User: My target is the small subunit of acetolactate synthase, the regulatory partner of an enzyme in branched-chain amino acid synthesis.

Target sequence: MKHTISILCDDVPGVMTRISGLFSRRGFNIESLSVGVTDNPGKSRFTIVVNGDDTVLEQLRKQLQKLINVINVWDYKEESIVSREHALLKVKAISSNRAELLQLVSSIPARIIDSSGDLWTLEITGDTEDVSSFIDLFRHYGIVESIRTGKIALKRG

Starting minibinder: GPVRLDVEMAGPAKRELEIDVVVDPARPRAGDLVRLRVSTARPVERRYKFHLLIMYEDDAGAAGPAVAPVTLEPGARSVDVEARLPPFPQ

Structure prediction before any mutation:
Amino acid sequence: MKHTISILCDDVPGVMTRISGLFSRRGFNIESLSVGVTDNPGKSRFTIVVNGDDTVLEQLRKQLQKLINVINVWDYKEESIVSREHALLKVKAISSNRAELLQLVSSIPARIIDSSGDLWTLEITGDTEDVSSFIDLFRHYGIVESIRTGKIALKRG
Amino acid sequence: GPVRLDVEMAGPAKRELEIDVVVDPARPRAGDLVRLRVSTARPVERRYKFHLLIMYEDDAGAAGPAVAPVTLEPGARSVDVEARLPPFPQ
């Protein structure tokens, strides 16, 4: 089953290694991982999407909670969170398709953030499923390169 | 003049879900609001969220895209969505 795990931790050397080590030793498949600083200086927050057995993941959550410098660990249900993902997408914008591409970009939450010759770099935002759909829309025109952040999530309410 | 439409499913749901799409009116014009009935062979067992890519083209070769979001709730076999076909790009 897919789980969205959030971890609040001190932003100190070694904390990422300790966190990732627990996932690795248990053999979980990490689907995505994001981390960034919070509004509190010296604190960072992970969002990790992982597939695994619910009971084994609850044991993992308890082990994570015991790590020095780990402050909180949450295991979120998908219906209880608000989530977003960001992507950058490089597409071929040749003279014959530019008007169609501009129309497509204007139809979704996307922006052209760089244009150089026949290449446009787009930024795309949405939940994970939306980002996947939006990238797929551009396959017709030619995708040169793409990169995704992985989702970030907060509990609703 | 009237346009032909080709509708494709976009997103990961296309690996799990096969859909049929019927457009009303069947021969719209660029600029029109159209209704799309999206249906499946069986009621879906979970929520599916995806987008439709609507490619529309007239006999003179003018073409454009439109996008429509779709949600199928558990137990549904169909949903109607509206999409505007923008005037052809320049």

What is the site like?

Advisor: It spans two helical stretches and nearby loops. Hydrophobic Leu104, Ile108, Phe134 and Leu137 lie among polar Gln103 and Ser133 and acidic Glu100, Asp127, Glu129, Asp130 and Asp136. Here, residues numbered up to 90 are the binder's, and higher ones are the target's. Nothing is assayed; every structure and effect on binding is a model's prediction.

User: Does glycine in place of Ala10, with leucine in place of Pro89, strengthen binding?

Advisor: No, predicted binding gets weaker, so the start remains the working design. Ala10, on strand 1, touches Leu137 and hydrogen-bonds to Ser133 through the backbone, while loop residue Pro89 rests against Ala99, Glu100 and Gln103. The mutant cannot be placed reliably, and neither edit can be blamed alone.

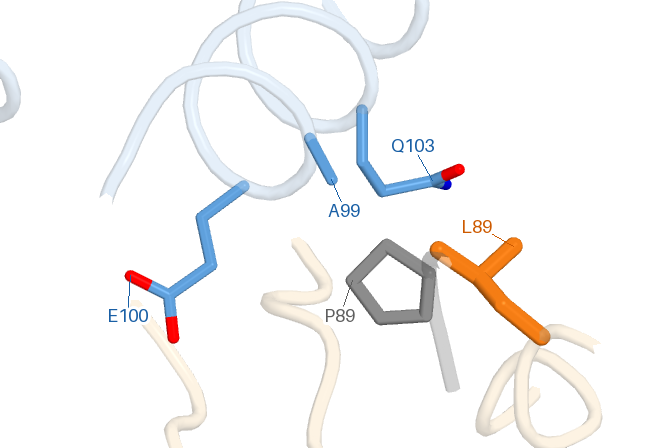
Leucine in place of Pro89 near Ala99, Glu100 and Gln103, with the old side chain gray, the new one orange and target residues blue. Each close-up shows one of several predicted models, with close polar atoms joined by dashes; some don't hold up in repeat predictions, and the text doesn't count them.

User: Give me a call on leucine in place of Gly11: keep, cut, or indifferent?

Advisor: Cut; modelled binding worsens greatly. Gly11 sits in a loop and makes a backbone hydrogen bond to Asp136, whereas leucine leaves the binder's position uncertain. The loop may need glycine's small size or backbone freedom.

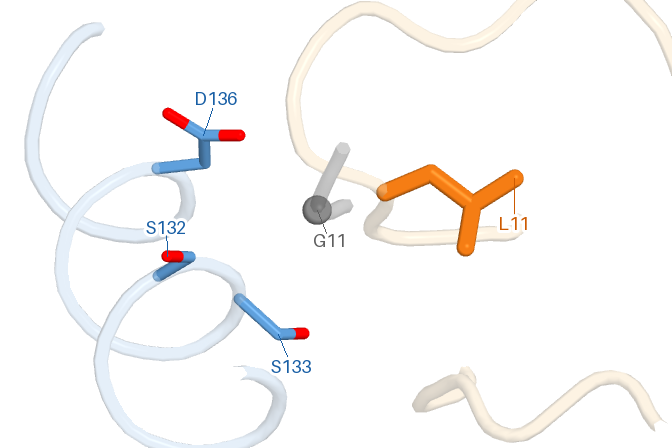
Leucine in place of Gly11, beside target Ser132, Ser133 and Asp136.

User: Is binding preserved with methionine in place of His51?

Advisor: No, it is predicted to fall sharply. His51, on strand 4, lies against Asp130, Ser133 and Phe134. Methionine yields no trustworthy complex, perhaps because a flexible nonpolar chain cannot replace a polar ring there.

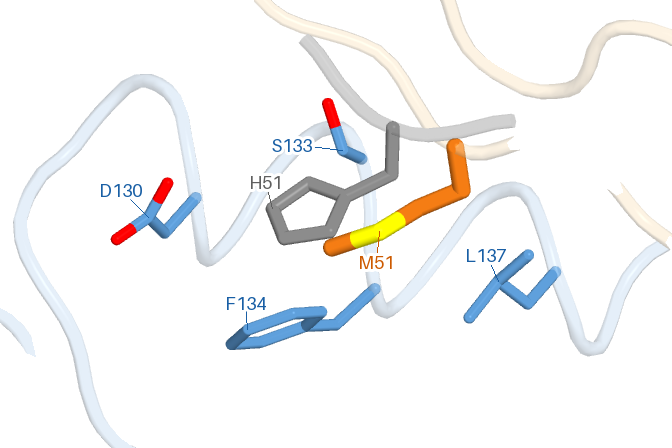
Methionine in place of His51, with target Asp130, Ser133, Phe134 and Leu137.

User: In which direction does alanine in place of Pro89 push binding?

Advisor: Nowhere; computed binding stays about level, and the working design keeps proline. Alanine gives up the contacts with Ala99, Glu100 and Gln103, and His51 loses touch with Asp130, so these seem dispensable in this design.

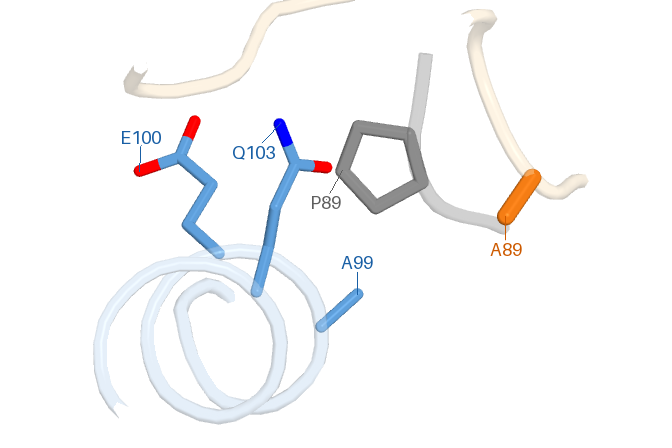
Alanine in place of Pro89, near target Ala99, Glu100 and Gln103.

User: Does lysine in place of Gly11 strengthen binding?

Advisor: No, expected binding gets much weaker. A positive charge might seem to suit Asp136, glycine's hydrogen-bond partner, but no dependable pose emerges. Loop geometry probably matters more than charge here.

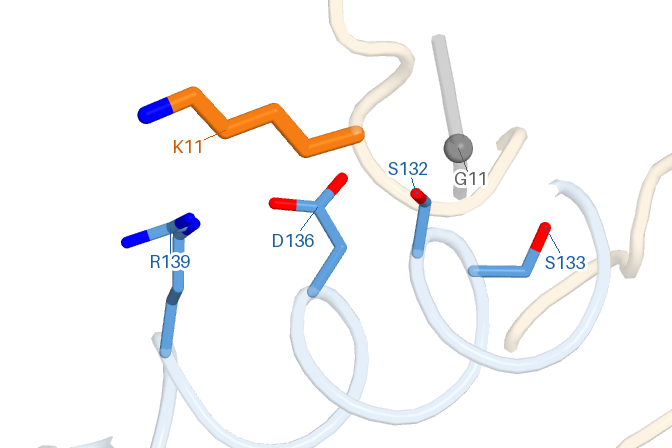
Lysine in place of Gly11, overlaid on the earlier design's pose near target Ser132, Ser133, Asp136 and Arg139.

User: Keep, cut, or indifferent: valine in place of Ala10, with alanine in place of Arg46?

Advisor: Cut; predicted binding is far worse, and the docking is uncertain. Valine may crowd Ala10's spot by Ser133 and Leu137. Loop residue Arg46 only grazes Glu129, but losing its charge could also matter.

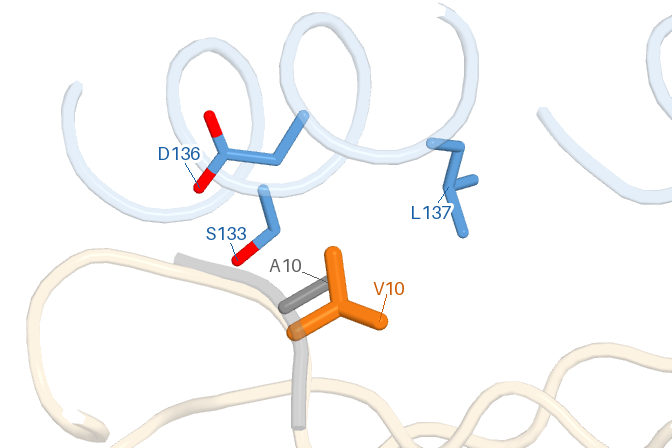
Valine in place of Ala10, with target Ser133, Asp136 and Leu137.

User: Does binding survive threonine in place of His51?

Advisor: No, it is heavily reduced in the prediction, with no convincing bound arrangement. Threonine is polar but short, so it may not span Asp130, Ser133 and Phe134 as the ring does.

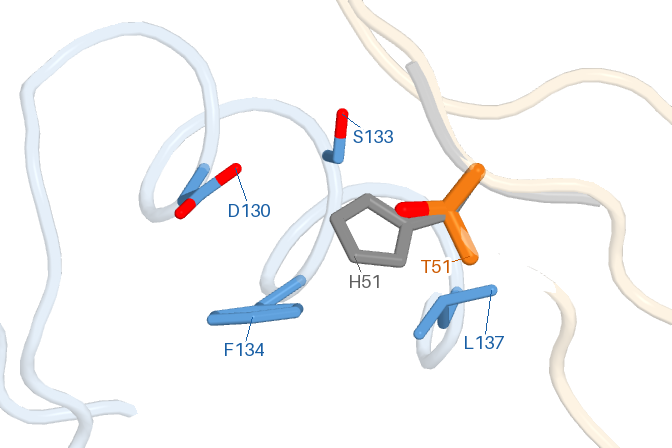
Threonine in place of His51, overlaid on the earlier design's pose by target Asp130, Ser133, Phe134 and Leu137.

User: Which way does valine in place of Pro65 push binding?

Advisor: Upward, the model predicts, and valine joins the working design. On strand 5 it keeps proline's contacts with Glu100, Gln103 and Leu104, including the backbone hydrogen bond to Gln103. Elsewhere, Met55 meets His140 and Pro87 gains a backbone hydrogen bond to Gln103, while Tyr56 loses its bond to Gln103 and His51 its contact with Asp130. Valine suits strands better than proline, which may help the binder settle.

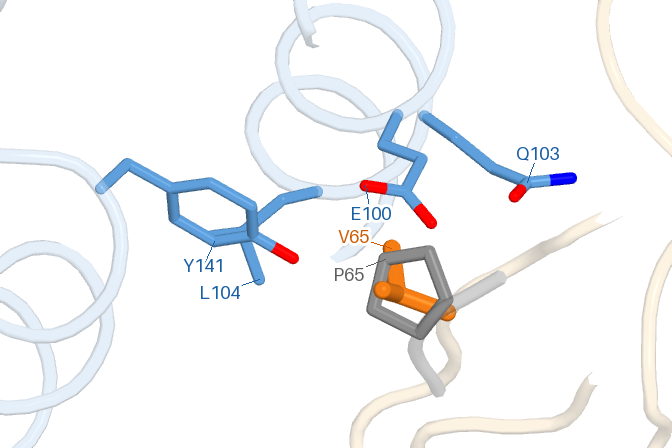
Valine in place of Pro65, with target Glu100, Gln103, Leu104 and Tyr141.

User: Does alanine in place of Gly11 strengthen binding?

Advisor: No, modelled binding gets weaker. Alanine merely brushes Ser133 and Asp136, losing glycine's hydrogen bond. Ala10 now touches Asp136 and His51 gains a backbone hydrogen bond to Ser133, apparently without compensating. Even a methyl group seems too much.

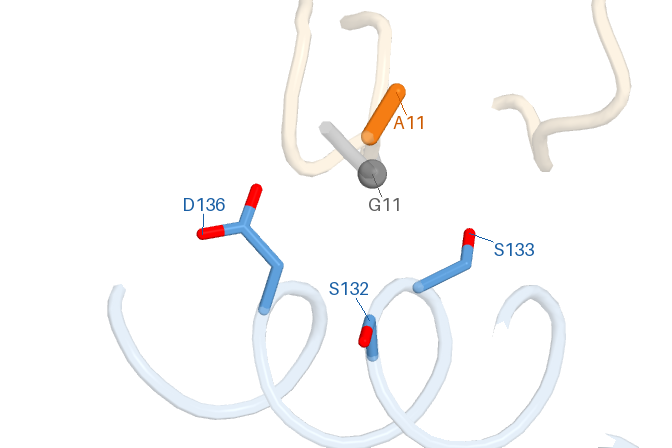
Alanine in place of Gly11, beside target Ser132, Ser133 and Asp136.

User: What is your call on threonine in place of Pro89?

Advisor: Cut; computed binding worsens. Proline's contacts with Ala99 and Gln103 vanish, and Pro86 and Pro87 also let go of Gln103. Since alanine is tolerated in the starting design, that wider loosening of the loop may be the cost.

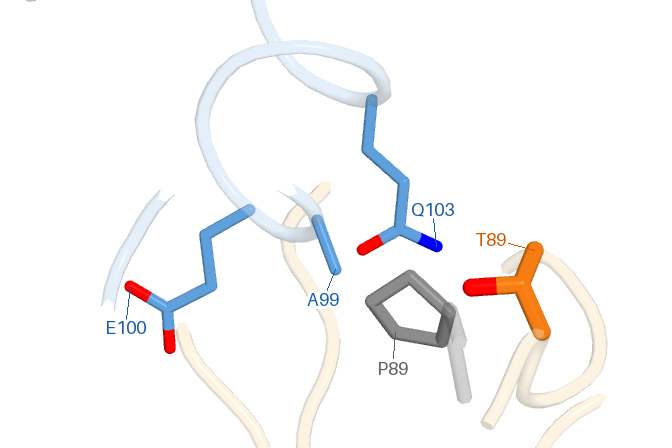
Threonine in place of Pro89, near target Ala99, Glu100 and Gln103.

User: Is binding preserved with phenylalanine in place of Tyr56?

Advisor: Preserved and improved, by prediction, so the working design takes it. Tyr56, on strand 4, only skims Gln103 by now, and phenylalanine makes no lasting target contact. The contacts don't explain the gain.

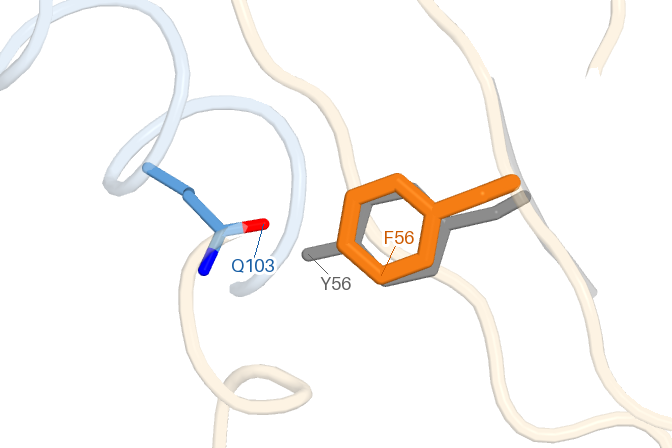
Phenylalanine in place of Tyr56, with target Gln103.

User: In which direction does isoleucine in place of both Ala10 and Val67 push binding?

Advisor: Steeply downward in the model, with no reliable pose. Val67, on strand 5, nestles against Ser107, Ile108 and Leu137, and Ala10 also touches Leu137. Extra bulk at either position could spoil the fit.

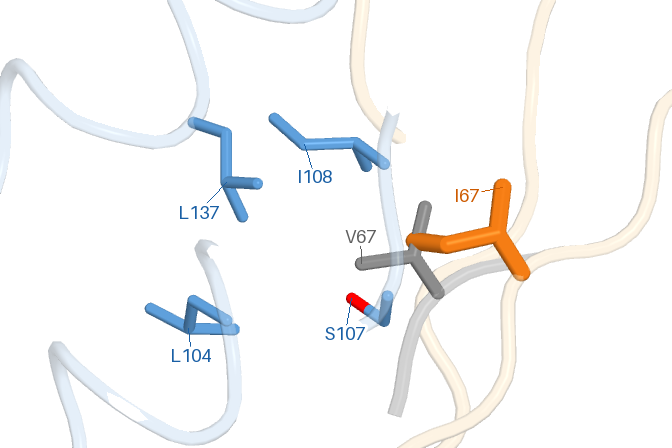
Isoleucine in place of Val67, with target Leu104, Ser107, Ile108 and Leu137.

User: Does methionine in place of Lys14, with arginine in place of His51, strengthen binding?

Advisor: No, predicted binding gets far weaker, and the binder's placement is unclear. Methionine cannot form the salt bridge that Lys14, on helix 1, makes with Asp136. Arginine may be too long to replace His51, which by now hydrogen-bonds to Ser133 and again touches Asp130. Either could be responsible.

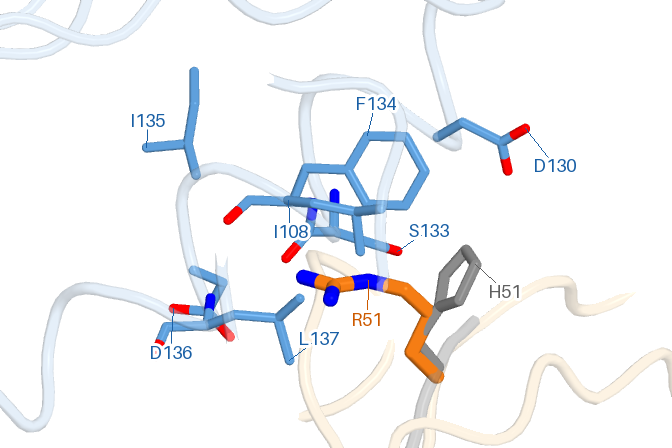
Arginine in place of His51, overlaid on the earlier design's pose near target Asp130, Ser133, Phe134 and Leu137.

User: Give me a call on arginine in place of both Lys49 and Ala63.

Advisor: Keep; expected binding improves, and both enter the working design. On strand 4, Lys49 pairs with Asp127 and touches Glu129, whereas Arg49 forms salt bridges with Asp127, Glu129 and Asp130. On strand 5, Ala63 has no stable partner, but Arg63 bridges to Glu100. Glu8 also gains a hydrogen bond to His140. Arginine's reach and broad charged tip plausibly suit these acids, though the edits' shares are unknown.

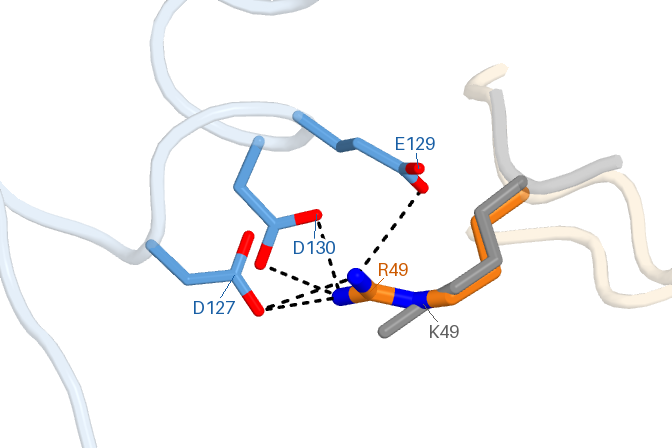
Arginine in place of Lys49, with target Asp127, Glu129 and Asp130.

User: Is binding preserved with glutamine in place of Arg49 and phenylalanine in place of Pro89?

Advisor: No, it is predicted to drop greatly, with no credible complex. Neutral glutamine cannot make arginine's salt bridges, and phenylalanine may disturb the loop by Ala99 and Gln103. The effects cannot be separated.

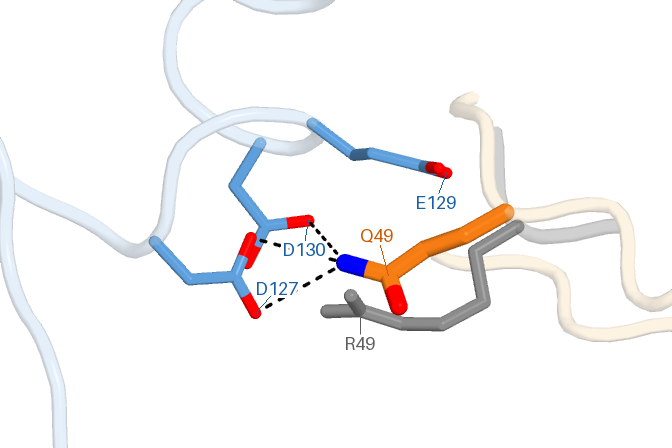
Glutamine in place of Arg49, with target Asp127, Glu129 and Asp130.

User: Where does proline in place of Arg49, with tyrosine in place of Phe88, push binding?

Advisor: Far downward, as computed. Proline just rests against Glu129, with the salt bridges gone, while loop position 88 grazes Gln103 before and after. Lost charge pairing or a distorted strand seems likely, though tyrosine may contribute.

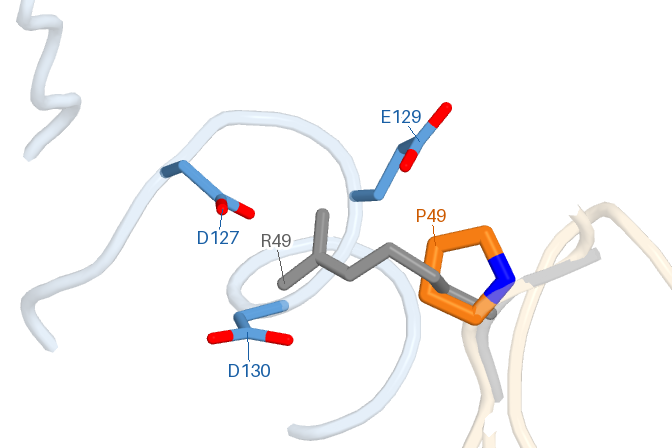
Proline in place of Arg49, with target Asp127, Glu129 and Asp130.

User: Does tyrosine in place of Lys14, with asparagine in place of Arg63, strengthen binding?

Advisor: No, modelled binding gets weaker. The salt bridges to Asp136 and Glu100 disappear, with Tyr14 scarcely reaching Glu129 and Asn63 only brushing Glu100. Met55 also leaves His140. Glu8 gains a salt bridge with Arg139 and Ala10 touches Asp136, but these apparently fall short of the combined losses.

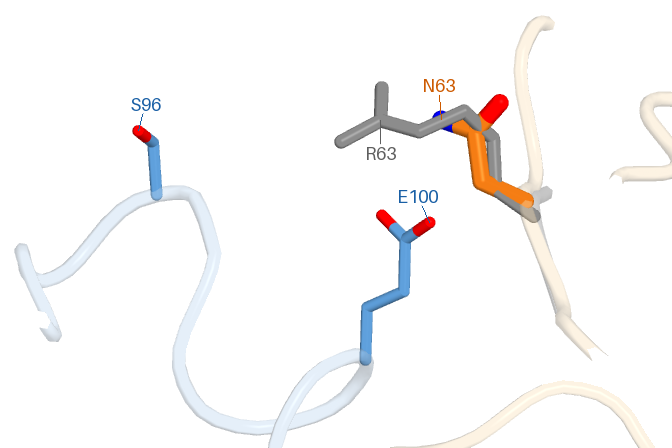
Asparagine in place of Arg63, near target Ser96 and Glu100.

User: Keep, cut, or indifferent: serine in place of Phe88?

Advisor: Cut; predicted binding worsens. Phe88 hardly meets Gln103, and serine has no stable contact. However, Pro87 loses its hydrogen bond to Gln103, and Pro89 leaves Ala99 and Gln103, suggesting that the ring holds this loop in shape.

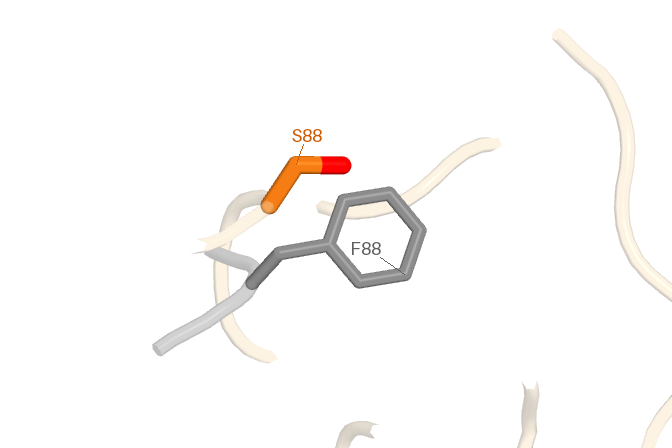
Serine in place of Phe88, with no target residue near enough to draw.

User: Which design comes out best overall?

Advisor: The one with valine in place of Pro65, phenylalanine in place of Tyr56, and arginine in place of both Lys49 and Ala63. It is predicted to bind far better than the start, with a confidently modelled interface.

Final sequence: GPVRLDVEMAGPAKRELEIDVVVDPARPRAGDLVRLRVSTARPVERRYRFHLLIMFEDDAGARGVAVAPVTLEPGARSVDVEARLPPFPQ

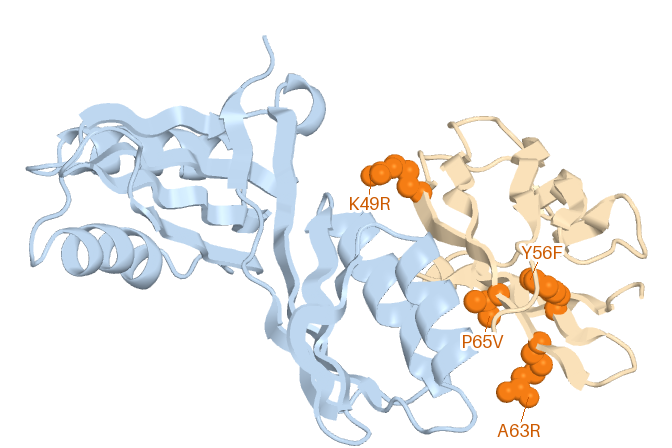
The whole final complex, with the target pale blue, the binder pale orange and side chains that differ from the start as orange spheres.

User: What does this target want from a binder?

Advisor: The predictions favor positive side chains facing its acids: Arg49 at Asp127, Glu129 and Asp130, Arg63 at Glu100, and Lys14 at Asp136. Hydrophobic Val65, Val67 and Leu53 cover the patch formed by Leu104, Ile108 and Leu137. Near Ser133, the predictions favor histidine at 51, glycine at 11 and probably alanine at 10, although Ala10 changes only in paired edits. They also favor phenylalanine at 56 and 88, despite little direct contact.

They argue against any side chain at 11, replacing His51, removing those positive charges, or loosening the loop from Pro86 to Pro89 where it meets Gln103.